Biochemist: Our starting design is a nanobody against the polar-differentiation response regulator DivK.

Nanobody: EVQLVESGGGLVQPGGSLTLSCAASGSDFIINRMAWYRQAPGKKRELVAGINRSGGTNYMDSVKGRFTISRDNAKNSVYLQMNSLRAEDTAVYYCAAIVMSIEAKHYWGQGTLVTVSS

DivK: MPKVLLVEDNEMNRDMLSRRLKRKGFDILIAVDGGQGVEMAHAESPDLILMDMSLPVKDGWTATRELKADDATKHIPVIALTAHAMSGDREQALEAGCDDYDTKPIELPRLLSKIETLLS

The two are predicted to dock like this:
């Protein structure tokens, strides 16, 4: 089973998305802030990271830059989850080192397609 | 729009080697993943190898250890080094690219034929 790290501080969003992904056959790990996300990426070596960009303490952009600067984690695909569907989101995702981005609220079929592309 | 141009296909003997190349061109695009697919007559197109922006790679089982995918981000190019070729590797090989965008957009080359035959 592919191991996916979901980094999301909102309990309801975490619960809803993780259940939907588990039903699709993913092993889901949860981090509730950017710092925990970075720690768990090192400790658990997930196959892919879903990074909410609006996180407390350490935001998702900062967390992603740290992951992509570290030889131990830089190869793990990161999908940014953003609240905006504007052209600036793509450029911001690129600058942080993200492999792709998607918007909230989550349209699961689109997100699954992006996950499967990066894992295949 | 992105255009993909493949090259390097041809006729090769079993056990031989080929390098496939694919260059992407166009305007206002950022490629998140490039891949090689192949399609033999009467078969479905299948992923051979893929590479993401961060250098992560994946291969179909039957080509592991024989094929190597690499990319040159400055040239928007992807390469497939194919060694120890077998008859079952005979297929049309297609370059594919997926751009970073909210709607997933797949772009395909026209294909290059690889024939492995005595």

How does it sit?

Structural biologist: Every structure and binding outcome here is a computed prediction, with nothing measured. Numbering is sequential along each chain, without an antibody scheme.

In CDR1, D28 forms a salt bridge with target R90, I30 rests against target L94, and N32 and R33 make hydrogen bonds. CDR2 reaches target K68, K74, L94 and S120. CDR3 covers the target's D99–D102 stretch and the helix carrying R110, K114 and T117.

Biochemist: What's the likely effect of N52Y in the first trial?

Structural biologist: Likely a loss in binding. In CDR2, N52 only grazes target H75, P77 and D99. The tyrosine variant cannot be placed reliably, so crowding by the ring is only a guess.

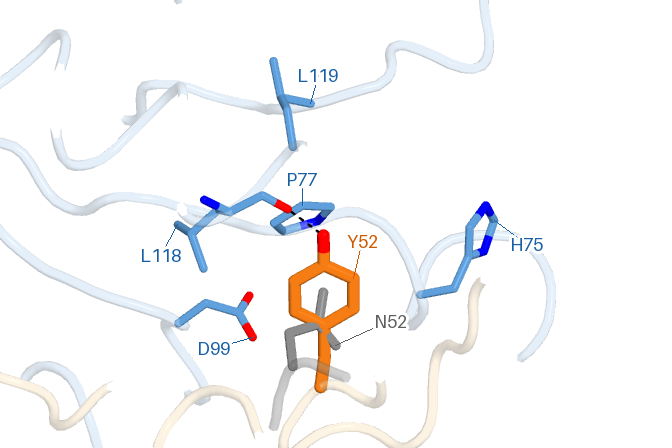
N52Y near target H75, P77 and D99, with the old side chain gray, the new one orange and target residues blue. Each close-up shows one of several predicted models, with close polar atoms joined by dashes; the description keeps to bonds found in a majority of the models.

Biochemist: I'm curious whether R53Y with M100W leaves DivK bound more firmly than the parent sequence does.

Structural biologist: No, less firmly, by prediction. R53 in CDR2 leans on target L94, while M100 in CDR3 nestles among target R90, D99, D100 and Y101. No dependable arrangement emerges with the two aromatics, and neither can be blamed alone.

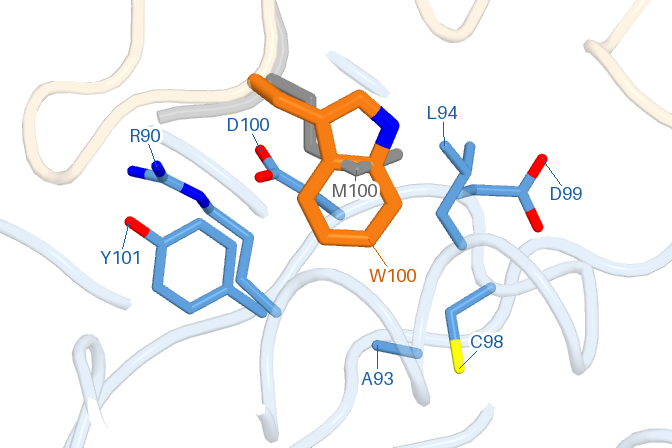
M100W beside target R90, D99, D100 and Y101.

Biochemist: Could S54D give the binder a tighter hold?

Structural biologist: No, a looser hold is predicted. S54 in CDR2 hydrogen-bonds to target K68 and the K74 backbone. Aspartate might seem to suit lysine, but it cannot donate a hydrogen bond as serine does. That explanation is tentative, since the variant's placement is uncertain.

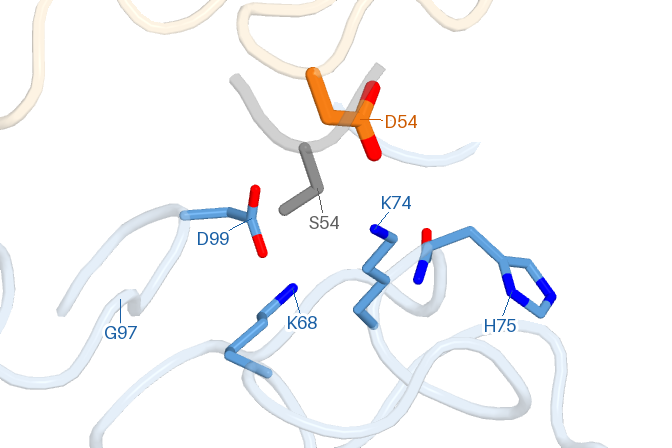
S54D near target K68, K74 and D99.

Biochemist: True or false: the N32S variant binds less tightly than the parent sequence.

Structural biologist: False; it is predicted to bind far more tightly. This CDR1 serine still touches target D99 and bonds to its backbone, but drops asparagine's bond to target D100. Binder M100 gains contact with target A93, so the shorter side chain may let the loops settle better. N32S joins the parent sequence.

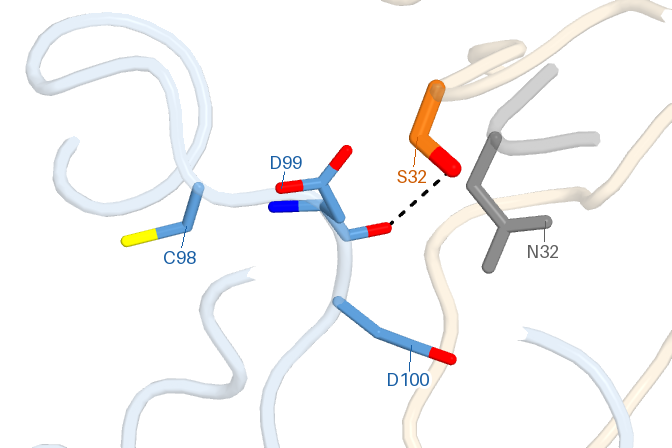
N32S beside target C98, D99 and D100.

Biochemist: What's the likely effect of N52M with I102F?

Structural biologist: Likely a loss in binding. Methionine trades a hydrogen bond to the target's K74 backbone for contact with H75, P77 and D99. In CDR3, F102 adds a backbone bond to target Y101 but loses isoleucine's packing against Y101 and D102. Binder M100 also leaves target A93. Either mutation could be responsible.

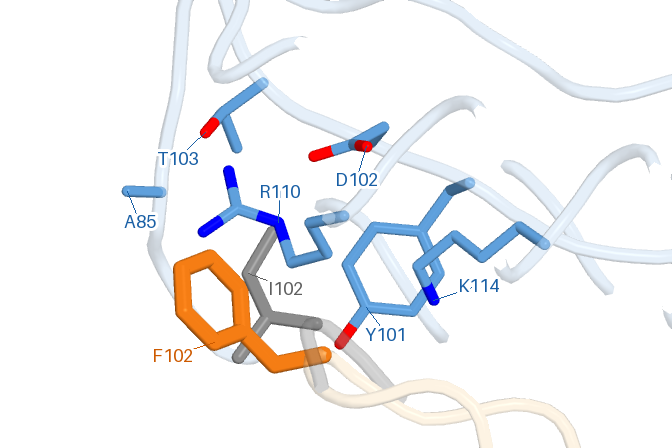
I102F among target Y101, D102, T103 and R110.

Biochemist: Does T57K with I98H leave DivK bound more firmly than the parent sequence does?

Structural biologist: Yes, more firmly, as modelled. T57 in CDR2 just brushes target H75, and lysine finds no lasting partner. In CDR3, histidine keeps isoleucine's contact with target T117 but loses L118. These contacts don't explain the gain or show which mutation supplies it. Both are carried forward.

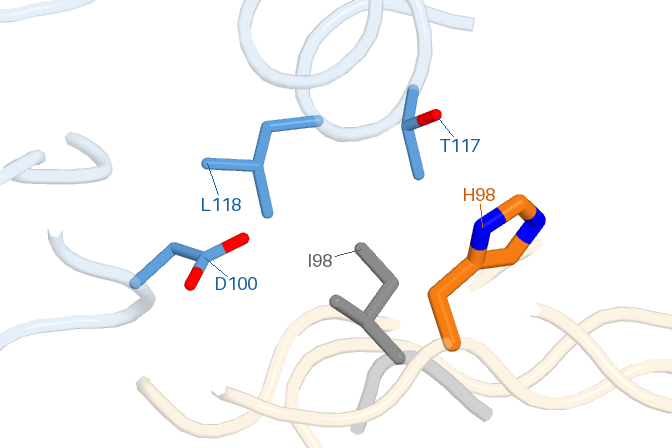
I98H near target D100, T117 and L118.

Biochemist: Could N58R tighten the hold?

Structural biologist: No, the predicted hold stays similar. N58 in CDR2 bonds to the backbone of target S120, whereas arginine lies against neighbouring L119 and bonds to its backbone. Binder E103 also escapes the like charge of target E107. It looks like an even trade, and the parent sequence keeps N58.

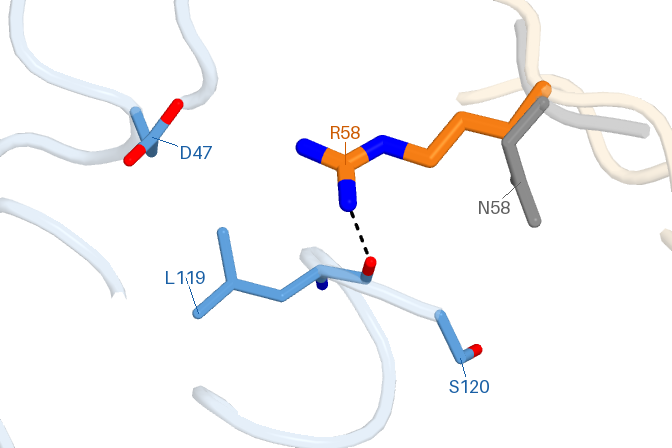
N58R near target D47, L119 and S120.

Biochemist: True or false: N52R with M100Y binds less tightly than the parent sequence.

Structural biologist: True, far less tightly in the prediction. Arginine keeps N52's current contacts with target L118 and adds H75, P77 and D99. Tyrosine keeps methionine's partners and bonds to the target backbone at A93, L94 and C98. However, binder S54 loses bonds to target K68 and D99, and binder I30 leaves target R90. The larger pair may gain contacts at their neighbours' expense.

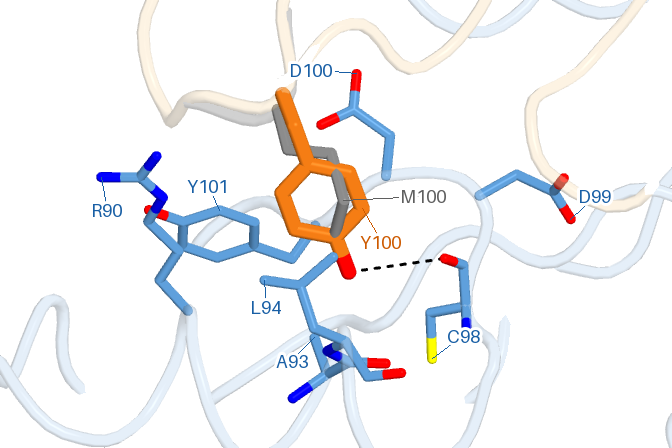
M100Y among target R90, A93, L94 and C98.

Biochemist: What's the likely effect of S32M with A104Q?

Structural biologist: Likely a large loss in binding. Methionine gives up serine's bond to the target's D99 backbone and hardly engages. In CDR3, glutamine bonds to target S113 and T117, on a helix that alanine only skims. Binder S54 also loses target K68. A preference for a small residue at 32 would fit, though this trial doesn't isolate it.

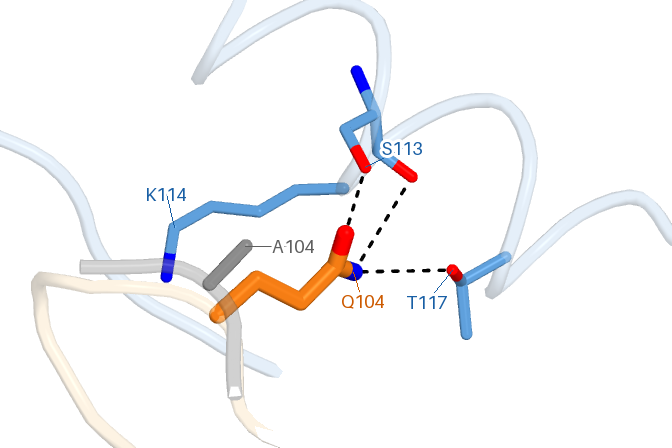
A104Q beside target S113, K114 and T117.

Biochemist: I'd appreciate your insight on whether S101F leaves DivK bound more firmly.

Structural biologist: No, far less firmly, by prediction. The backbone of S101 in CDR3 bonds to target K114. Phenylalanine instead meets target R90, L94 and Y101, with a backbone bond to D100. The nanobody shifts, and its D28 and I30 lose target R90, suggesting that the ring displaces CDR1.

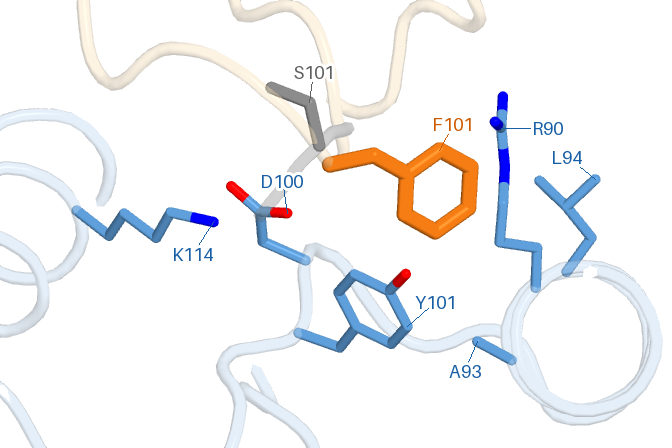
S101F with target R90, L94, Y101 and K114.

Biochemist: Could M100G give a tighter hold?

Structural biologist: No, a much looser hold is expected. Methionine fills the space among target R90, A93, D99, D100 and Y101, whereas glycine offers only a backbone bond to R90. Binder D28 and I30 lose that arginine too, so methionine probably supports the surrounding interface.

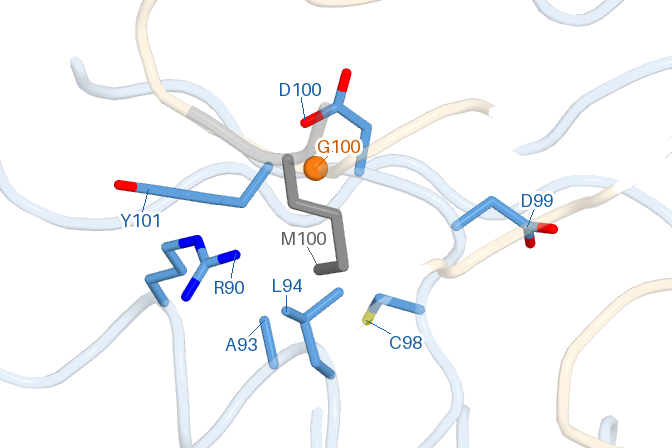
M100G among target R90, A93, D99 and Y101.

Biochemist: True or false: R33H with E103Y binds less tightly than the parent sequence.

Structural biologist: True, the computed binding is far weaker. R33 lies along target T117 and L118 and hydrogen-bonds to T117 and S120, while histidine makes no stable contact. In CDR3, tyrosine forfeits E103's salt bridge with target R110. This trial cannot divide the cost between them.

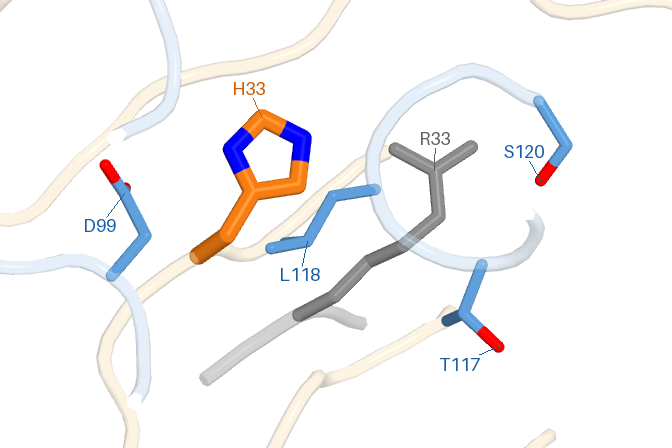
R33H near target T117, L118 and S120.

Biochemist: What's the likely effect of E103S alone?

Structural biologist: Likely a large loss in binding. Serine removes the like-charge encounter with target E107, but also the salt bridge with R110, and binder R33 loses target T117. The attraction apparently outweighs the repulsion.

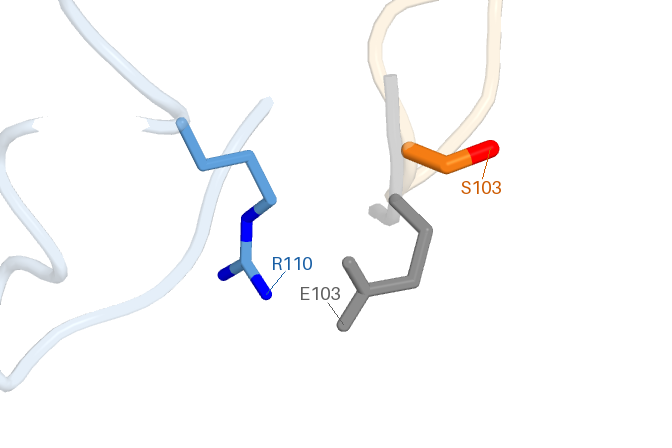
E103S beside target R110.

Biochemist: I'm curious whether R33F leaves DivK bound more firmly.

Structural biologist: No, far less firmly, as modelled. The ring cannot reproduce arginine's hydrogen bonds to target T117 and S120 and finds no consistent contact. Backbone carbonyls at the end of a helix often lack partners, which may be why a long donor suits this spot.

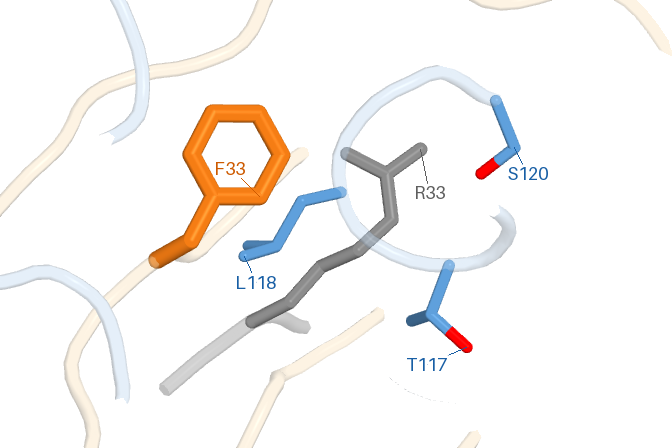
R33F near target T117, L118 and S120.

Biochemist: Could R33I with H98N tighten the hold?

Structural biologist: No, the predicted hold is far looser. Isoleucine touches target D99 and L118 but supplies none of arginine's hydrogen bonds. Asparagine, like histidine, rests against target T117. Given R33F, losing arginine is the likelier cause, though H98N may contribute.

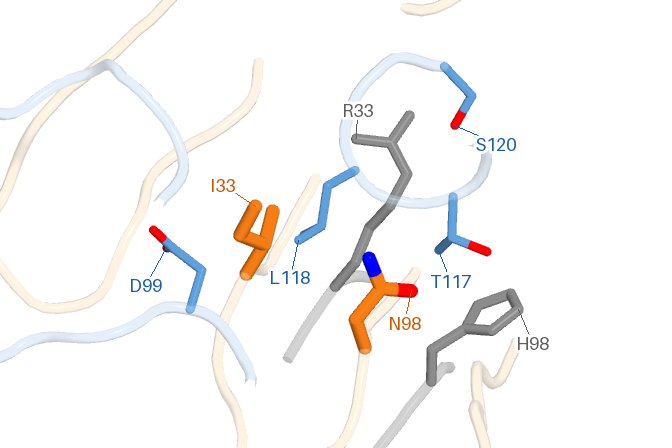
R33I and H98N near target D99, T117, L118 and S120.

Biochemist: True or false: the I30L variant binds less tightly than the parent sequence.

Structural biologist: True, it is expected to bind less tightly. Leucine keeps isoleucine's contacts with target R90 and L94 and adds E91. Yet binder D28 loses its backbone bond to target R90, and binder R33 loses target T117. Moving the side chain's branch point may unsettle CDR1.

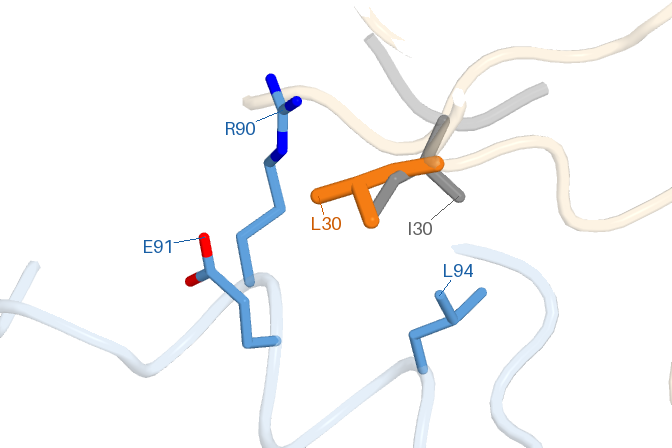
I30L beside target R90, E91 and L94.

Biochemist: Which design ranks highest overall?

Structural biologist: The one carrying N32S, T57K and I98H. Its predicted binding is far better than the starting design's, and its interface is modelled with confidence.

Its sequence is: EVQLVESGGGLVQPGGSLTLSCAASGSDFIISRMAWYRQAPGKKRELVAGINRSGGKNYMDSVKGRFTISRDNAKNSVYLQMNSLRAEDTAVYYCAAHVMSIEAKHYWGQGTLVTVSS

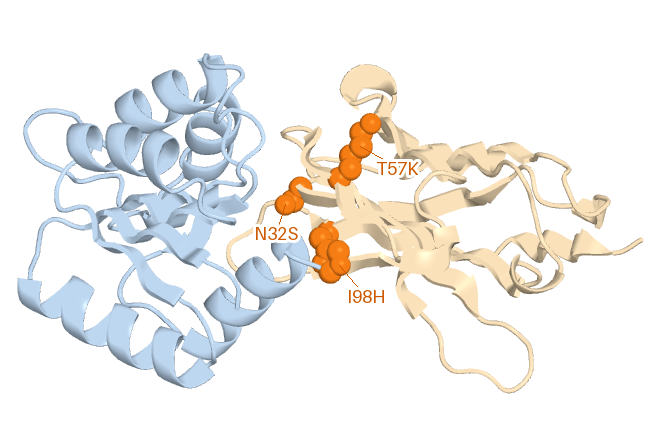
The whole final complex, with DivK pale blue, the nanobody pale orange and the side chains from N32S, T57K and I98H as orange spheres.

Biochemist: So what does this target want from a binder?

Structural biologist: The predictions favor acidic residues facing two target arginines: binder D28 at R90 and binder E103 at R110. They favor aliphatic packing, with I30 against target R90 and L94, M100 between target R90 and Y101, and I102 along the target's Y101–T103 strand. For hydrogen bonding, they favor R33 at target T117 and S120, and small serines at binder positions 32, 54 and 101, facing target D99, K68 and K114 respectively, the last through its backbone. N52 is best left compact, and K57 and H98 are supported only as a pair.

They argue against replacing the binder's R33, removing its charge at 103, stripping the side chain from 100, or placing leucine at 30, aspartate at 54 or an aromatic ring at 52 or 101. Aromatics at 100 also fare poorly, though only tried alongside other mutations. Here, extra contacts from a bulky side chain often come with losses elsewhere and weaker predicted binding.